# Nanobody variants against a Maribacter response regulator

The target is a two-component system response regulator from Maribacter.

Target sequence: MRTNKALNTIVVEDSETQRAIISKLADDNPNLNLLGVYKNGILALNGIRKSKVDLVLLDIEMPIVSGFDLLESLEKPPQIILISTKADYAFKAFDYDIIDYLQKPLDKARFTLAIDRAVSKQQDLIGIKEQKDFVYVTVNLQKKKVFLNTIKWIEALGDYIKLVTSEGNFLVLSTMKAFLNRMPENKFVRIHKSFIVNVSKVDNWSSSKVEIDGTKLPMSRLRKDELEKILIVN

Starting nanobody, numbered sequentially rather than by an antibody scheme: QVQLQESGGGLVQAGGSLRLSCAASAAIFIIDVMGWYRQAPGKERAAAAAAFGGGNTVAADSVKGRFTISRDNAKNTVYLQMNSLKPEDTAVYYCAAAVFALGSRRYWGQGTQVTVSS

Predicted starting complex, target first:
């Protein structure tokens, strides 16, 4: 039985026997929607281009570098779980976005835990793409739903961003660029290296400042035109 | 800002043991991968061990059976138990961490010296 949050998943494995084993584990997991099973990376890439893939279960005995280079060129690369008998390939997690490593022979309990983790991370990525009016963020090791219309502005703080909202301030591990890319178009604008504003919350602006709820935020000269285009359009 | 603080290095005789630890300070979330690299004198930095947030671990062939990595996800802390140490294990040991969502980031510690005397 699949959930509404099932990950669109492919399996890539050149061994016929291992393809069957991995495919059964994936097909039996209610959090996965198994779209395809491929014997090599070229066939897998063609499959990814035909449909929206969220997760790749990748057997590492294939040429990993060429497969990773191709996947990284995609506009929205999928999450990757490596499966292998060779543990040394797990160190590729520091070079590529590999969210988990599963050693053969596969253990159903470990497989399930890896999939649960992939589901959780995917929810962090989906908010904008499903056109929802909120995003999930991780605060104090717990998921929190934050409605976009409560966000006033976003402020850079080192490795964190601070979401300044009507319901409180939340620290989120993200870059300004990454978080802005999750937002609906024309709803949030970066006005400064350290500030993104919710356009609907802007009270006033000038050549160097944006005002929200009595707070004046600096705006760089290079970003003034972007804000005005969005405020004037419509 | 997330910073990695290593501890537990030092001088030990061959056959002895050390336990390294590395805590991700200011982190309030689970880091996806934590691990240890080492750099012996005159060598390039090489992977020693890694632990994933889902619980799986890996050790490089050169230390398999002697080094055991573990992690405490609640504390964002990783440990390296090093047993049966040899002079060739002498190196600076670096903690490494990676976070892979929302603008992936990678972090390195400043390193801790491990010296194994014969």
């Amino acid at each position: 039985m699949r959930t509404n949050k099932a990950l669109n998943t492919i399996v890539v494995e050149d061994s016929e026997t291992q393809r069957a084993i991995i495919s059964k584990l994936a097909d039996d997991n209610p959090n996965l929607n198994l779209l395809g099973v491929y014997k090599n990376g070229i066939l897998a890439l063609n499959g990814i281009r035909k449909s929206k893939v969220d997760l790749v279960l990748l057997d590492i005995e294939m040429p990993i570098v060429s497969g990773f280079d191709l996947l990284e060129s995609l506009e929205k690369p999928p999450q990757i779980i490596l499966i292998s008998t060779k543990a040394d390939y797990a160190f590729k997690a520091f070079d590529y976005d590999i969210i988990d490593y599963l050693q053969k022979p596969l253990d159903k309990a470990r497989f399930t835990l890896a999939i649960d983790r992939a589901v959780s991370k995917q929810q962090d990525l989906i908010g904008i793409k499903e056109q929802k009016d909120f995003v999930y963020v991780t605060v104090n090791l717990q998921k929190k739903k934050v409605f976009l219309n409560t966000i006033k502005w976003i402020e850079a703080l080192g490795d964190y961003i601070k979401l300044v909202t009507s319901e409180g301030n939340f620290l989120v591990l993200s870059t300004m660029k990454a978080f802005l890319n999750r937002m609906p178009e024309n709803k949030f604008v970066r006005i400064h290296k350290s500030f993104i504003v919710n356009v609907s919350k802007v009270d006033n602006w000038s050549s160097s400042k944006v005002e929200i709820d009595g707070t004046k935020l600096p705006m760089s000269r290079l970003r003034k035109d972007e804000l005005e285009k969005i405020l004037i359009v419509n | 800002q997330v910073q990695l603080q290593e501890s537990g290095g030092g001088l030990v005789q061959a056959g002895g043991s050390l336990r390294l630890s590395c805590a991700a300070s200011a982190a309030i979330f689970i880091i996806d991968v934590m691990g240890w690299y080492r750099q012996a004198p005159g060598k390039e930095r090489a992977a020693a061990a890694a632990a994933f947030g889902g619980g799986n671990t890996v050790a490089a062939d050169s230390v398999k059976g002697r080094f055991t990595i573990s992690r405490d996800n609640a504390k964002n802390t990783v440990y390296l138990q090093m047993n049966s140490l040899k002079p060739e294990d002498t190196a600076v040991y670096y903690c490494a961490a990676a976070v892979f969502a929302l603008g992936s980031r990678r972090y390195w510690g400043q390193g801790t010296q491990v010296t194994v005397s014969s």

All structures and binding effects here are computed, and experiments might show something different.

## F52L and A98L

Binder F52, in CDR2, lies against target A90, A93 and I99 through Y101, while A98 in CDR3 grazes target F94. Replacing both with leucine is computed to be strongly unfavorable. The variant has no reliable placement, perhaps because leucine cannot cover the surface the ring does, though A98L may contribute.

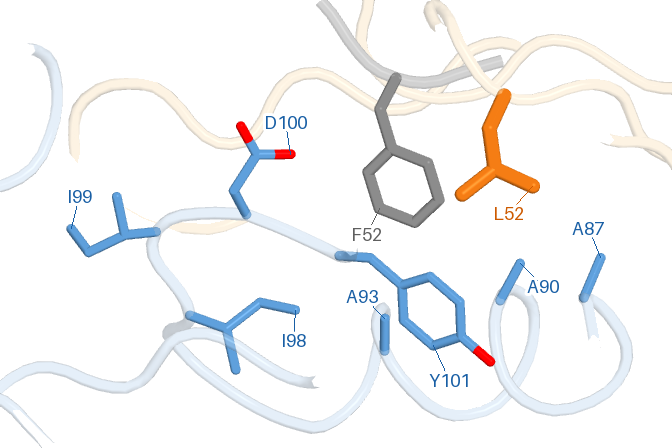
F52L near target A90, A93 and Y101, with the old side chain gray, the new one orange and target residues blue. Dashes in these pictures mark polar contacts in a single prediction; the description keeps to bonds found in a majority of the models.

## F52M and L102T

Binder F52 now becomes methionine, and CDR3's L102, which brushes target L125, becomes threonine. This too is computed to be highly unfavorable. No dependable pose emerges; a flexible chain may be a poor substitute for a flat ring.

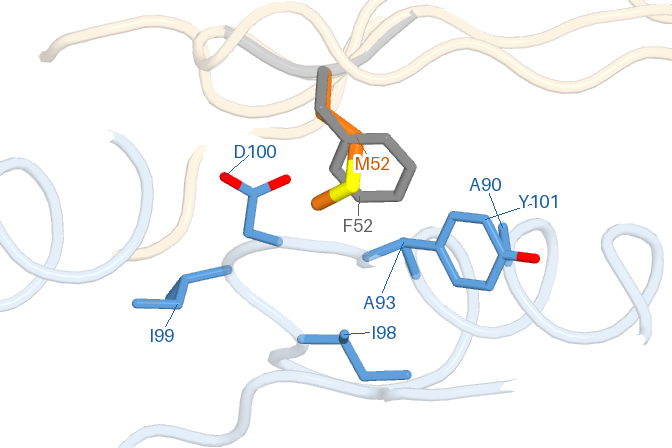
F52M overlaid on the reference pose, near target A90, I99 and Y101.

## A101Q and R106Y

In CDR3, A101 only skims target K121, but R106 rests on target F94, hydrogen-bonds to its backbone and forms a salt bridge with D97. The pair is computed to be very unfavorable. Lost charge pairing is a possible cause, but the complex is too uncertain to tell.

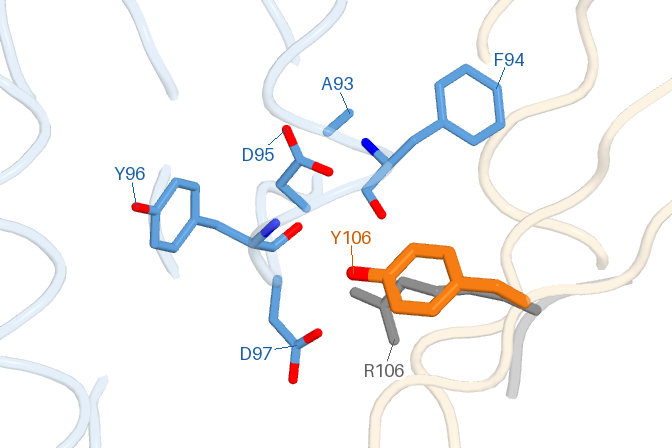
R106Y overlaid on the reference pose, near target F94 and D97.

## I28S and V58Y

Binder I28, in CDR1, has no stable contact, whereas V58 in CDR2 sits against target A87, A90 and F91. The computed effect is again strongly unfavorable. Without a trustworthy pose, one can only suspect that tyrosine is too large for the valine's site.

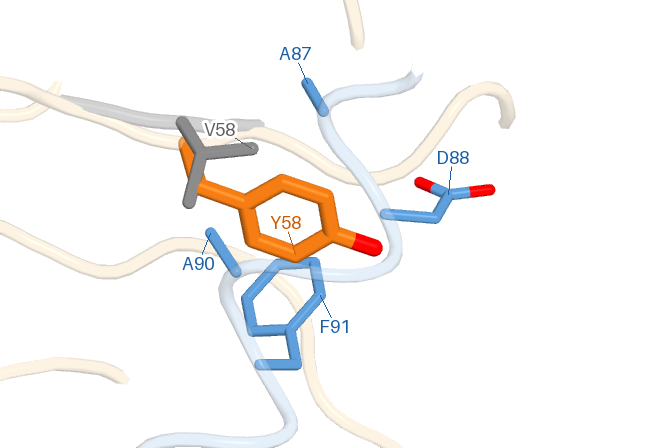
V58Y overlaid on the reference pose, near target A87, A90 and F91.

## A50L

The methyl group of CDR2's A50 meets target F91 and F94. Leucine here is computed to be favorable, and this variant replaces the starting design as the reference. L50 leans on target F91; binder W108 gains contact with F94, while binder V33 loosens from A93 and F94. The larger aliphatic group probably fills space beside the aromatic rings.

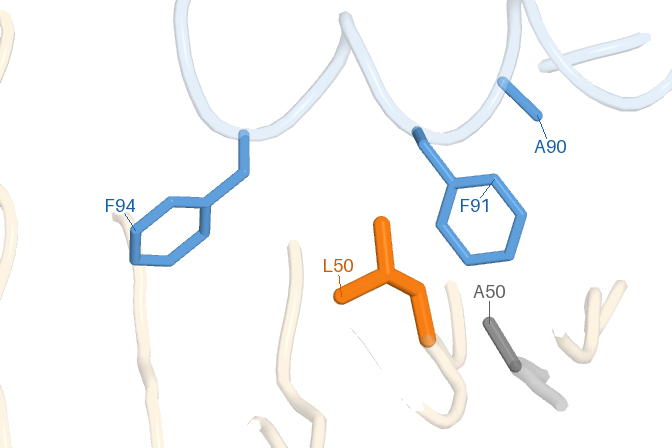
A50L beside target A90, F91 and F94.

## I28G and G53I

In the new reference, binder I28 grazes target T138, and CDR2's G53 grazes target R117. Together the replacements are computed to be highly unfavorable. No convincing pose results, possibly because the CDR2 turn cannot accommodate a branched side chain.

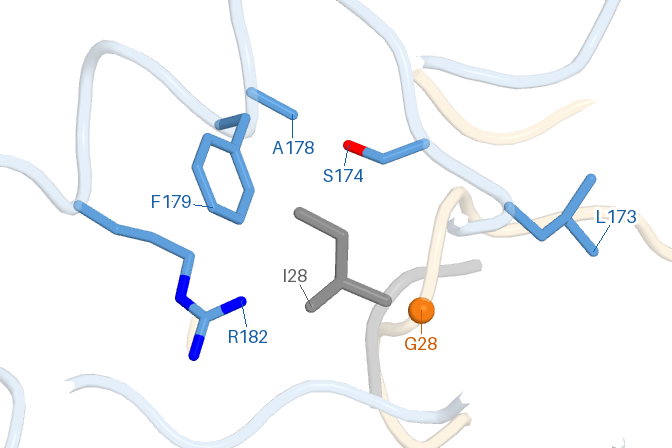
I28G overlaid on the reference pose, with target L173, F179 and R182.

## V33S and N56S

V33 in CDR1 lightly touches target F94 and I98, and N56 in CDR2 hydrogen-bonds to the backbone of target Y101. The two serines are computed to be favorable and join the reference.

The pose shifts, with binder S33 against target F94. Binder S56 keeps the Y101 bond and adds hydrogen bonds to target D100 and R110, while binder G54 pairs backbone to backbone with target I99. This polar network plausibly explains the gain, although neither replacement is tested alone.

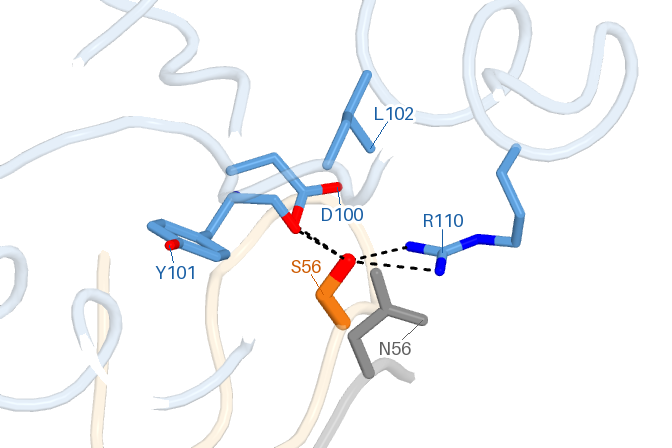
N56S beside target D100, Y101 and R110.

## G54E and S104H

Binder G54 holds that backbone bond to target I99, and CDR3's S104 just reaches target D97. This variant is computed to be very unfavorable. Its placement is unresolved, but glutamate might crowd the turn or be repelled by target D100.

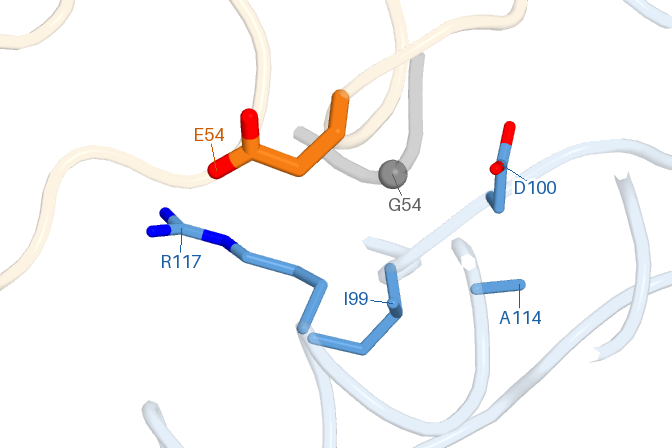
G54E overlaid on the reference pose, near target I99, D100 and R117.

## G54M and R106I

Binder G54, bonded to target I99, now changes along with R106, which here lies on target F94 and pairs with D95. The result is computed to be strongly unfavorable. M54 meets target R117 in place of the I99 bond, I106 keeps F94 without a salt bridge, and binder F52 and S56 each lose a contact with target D100. Both bulk in the turn and the missing charge could matter.

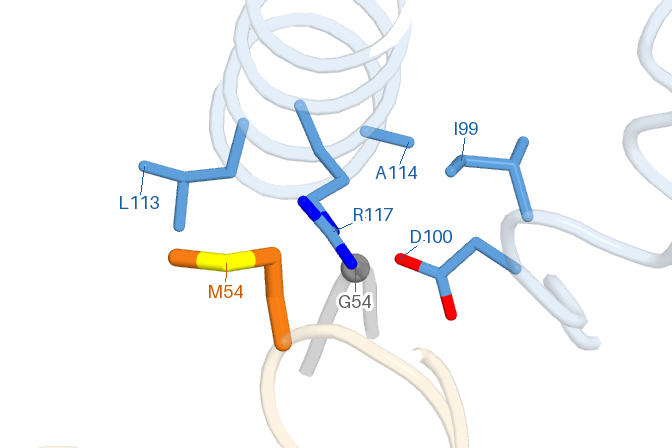
G54M beside target I99, D100 and R117.

## G35L and G55H

Both binder glycines make marginal contacts, G35 in CDR1 with target F94 and G55 in CDR2 with target D100 and R110. Their replacement is computed to be roughly neutral, so the reference stands. In a shifted pose, L35 reaches target F91 and F94, H55 has no steady partner, and binder G54 and S56 lose backbone hydrogen bonds. New packing may offset the polar losses.

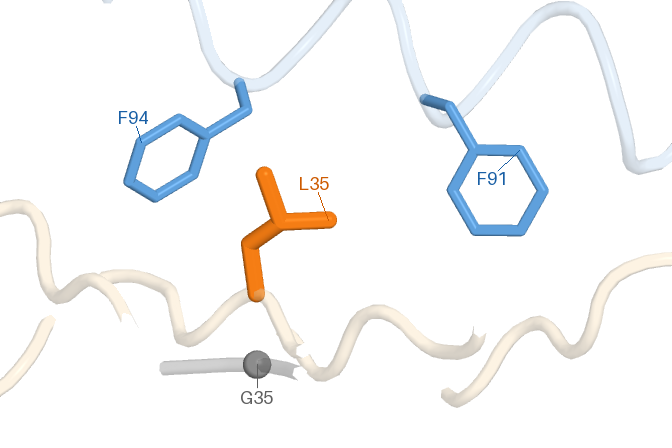
G35L beside target F91 and F94, with the old binder overlaid on the new pose.

## L50F and A96D

Binder L50 contacts target F91 and F94, and CDR3's A96 also meets F94. The combination is computed to be unfavorable. Both new side chains keep those partners, so the contacts explain little. Burying aspartate against an aromatic ring is probably costly, though F50 could also be too bulky.

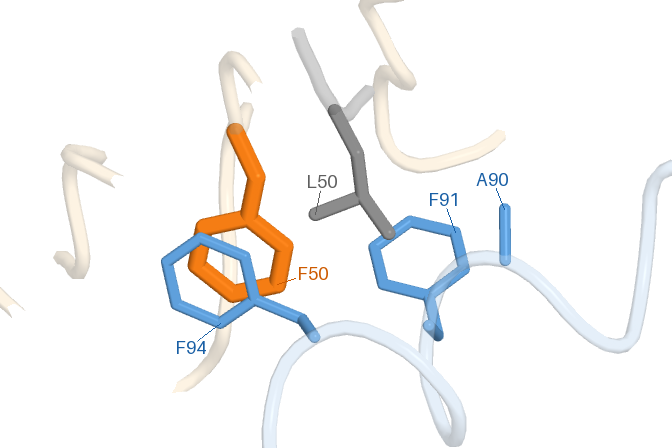
L50F beside target A90, F91 and F94.

## F52H

Binder F52 now spans target A90, F94, I98, D100 and Y101. Histidine alone is computed to be highly unfavorable. It makes only glancing contacts, suggesting that this surface needs the larger, more hydrophobic ring, in keeping with the leucine and methionine variants.

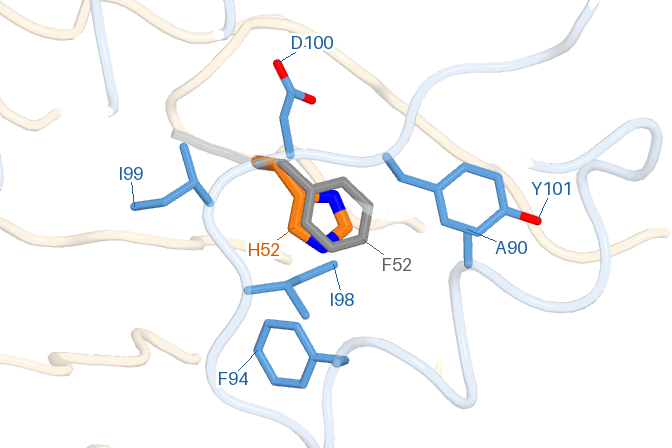
F52H beside target A90, I98, D100 and Y101.

## S33L and S104N

Binder S33 sits against target F94, while S104 brushes target D97. These replacements are computed to be unfavorable. N104 remains peripheral and L33 adds target A93, but the pose shifts, binder L50 loses F94, and CDR2 loses backbone bonds to target I99 and D100. Leucine may be displacing its neighbors.

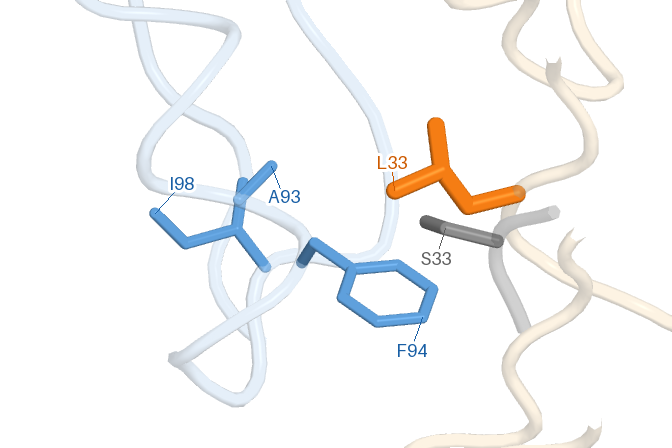
S33L beside target A93, F94 and I98.

## I28T and G54S

Binder I28 skims target I128 and Q131, and G54 has its backbone bond to target I99. Computed to be favorable, this variant becomes the reference.

S54 trades the I99 bond for hydrogen bonds to target D100 and R110 and contact with A114, while binder S56 lets go of D100. T28 only grazes target D124, but its neighbors F29 and I30 gain contacts with target D124, S120 and K121. A small hydroxyl seems to suit the turn, though the gain could come from either loop.

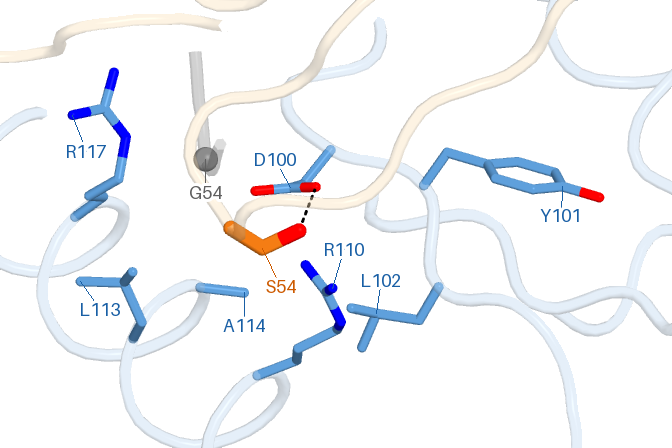
G54S beside target D100, R110 and A114.

## F29R and G53W

CDR1's F29 lies on target D124 and I128, and binder G53 lightly touches target D100, L113 and R117. The pair is computed to be strongly unfavorable. R29 retains only I128 and W53 meets R117, while binder I30 and I31 lose their backbone bonds to target K121 and R117. Either replacement might pry CDR1 off this helix.

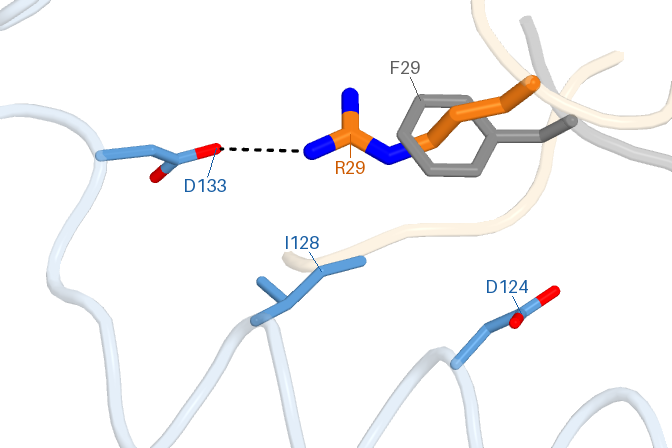
F29R beside target D124, I128 and D133.

## What the predictions favor

The best design carries I28T, V33S, A50L, G54S and N56S, and is computed to be far more favorable than the start.

Final sequence: QVQLQESGGGLVQAGGSLRLSCAASAATFIIDSMGWYRQAPGKERAAAALAFGSGSTVAADSVKGRFTISRDNAKNTVYLQMNSLKPEDTAVYYCAAAVFALGSRRYWGQGTQVTVSS

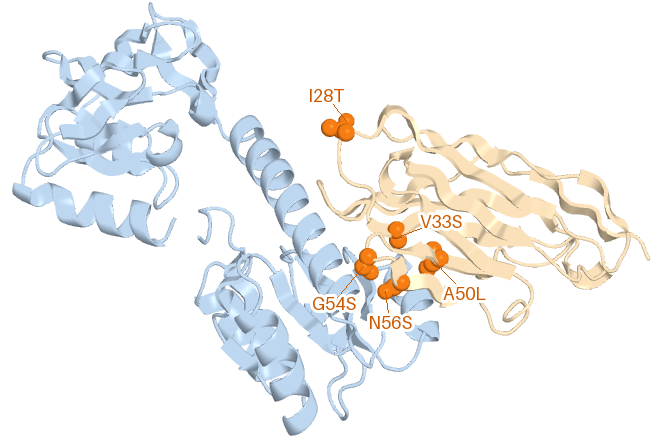
The final complex, with the target pale blue, the binder pale orange and the replaced side chains as orange spheres.

The predictions favor a hydrophobic cover over target F91 and F94, supplied by binder L50 and V58 with framework residues including Y37 and W108. Beside it, binder F52 lies across target A90, I98, D100 and Y101. Leucine over alanine at 50 and phenylalanine over histidine at 52 are the best-supported preferences, since each is tested alone.

Around target D100, Y101 and R110, the favored CDR2 turn is small and polar, with glycine at 53 and serines at 54 and 56. Serine also appears to suit binder position 33. Binder F29 through D32 follow the target helix from R117 to I128, with D32 forming a salt bridge to K121, while binder F100 adds broad aromatic packing near target I99 and L125.

The paired replacements suggest, less firmly, avoiding bulk at binder positions 33, 53, 54 and 58, a charge at 96, and the loss of F29 or R106.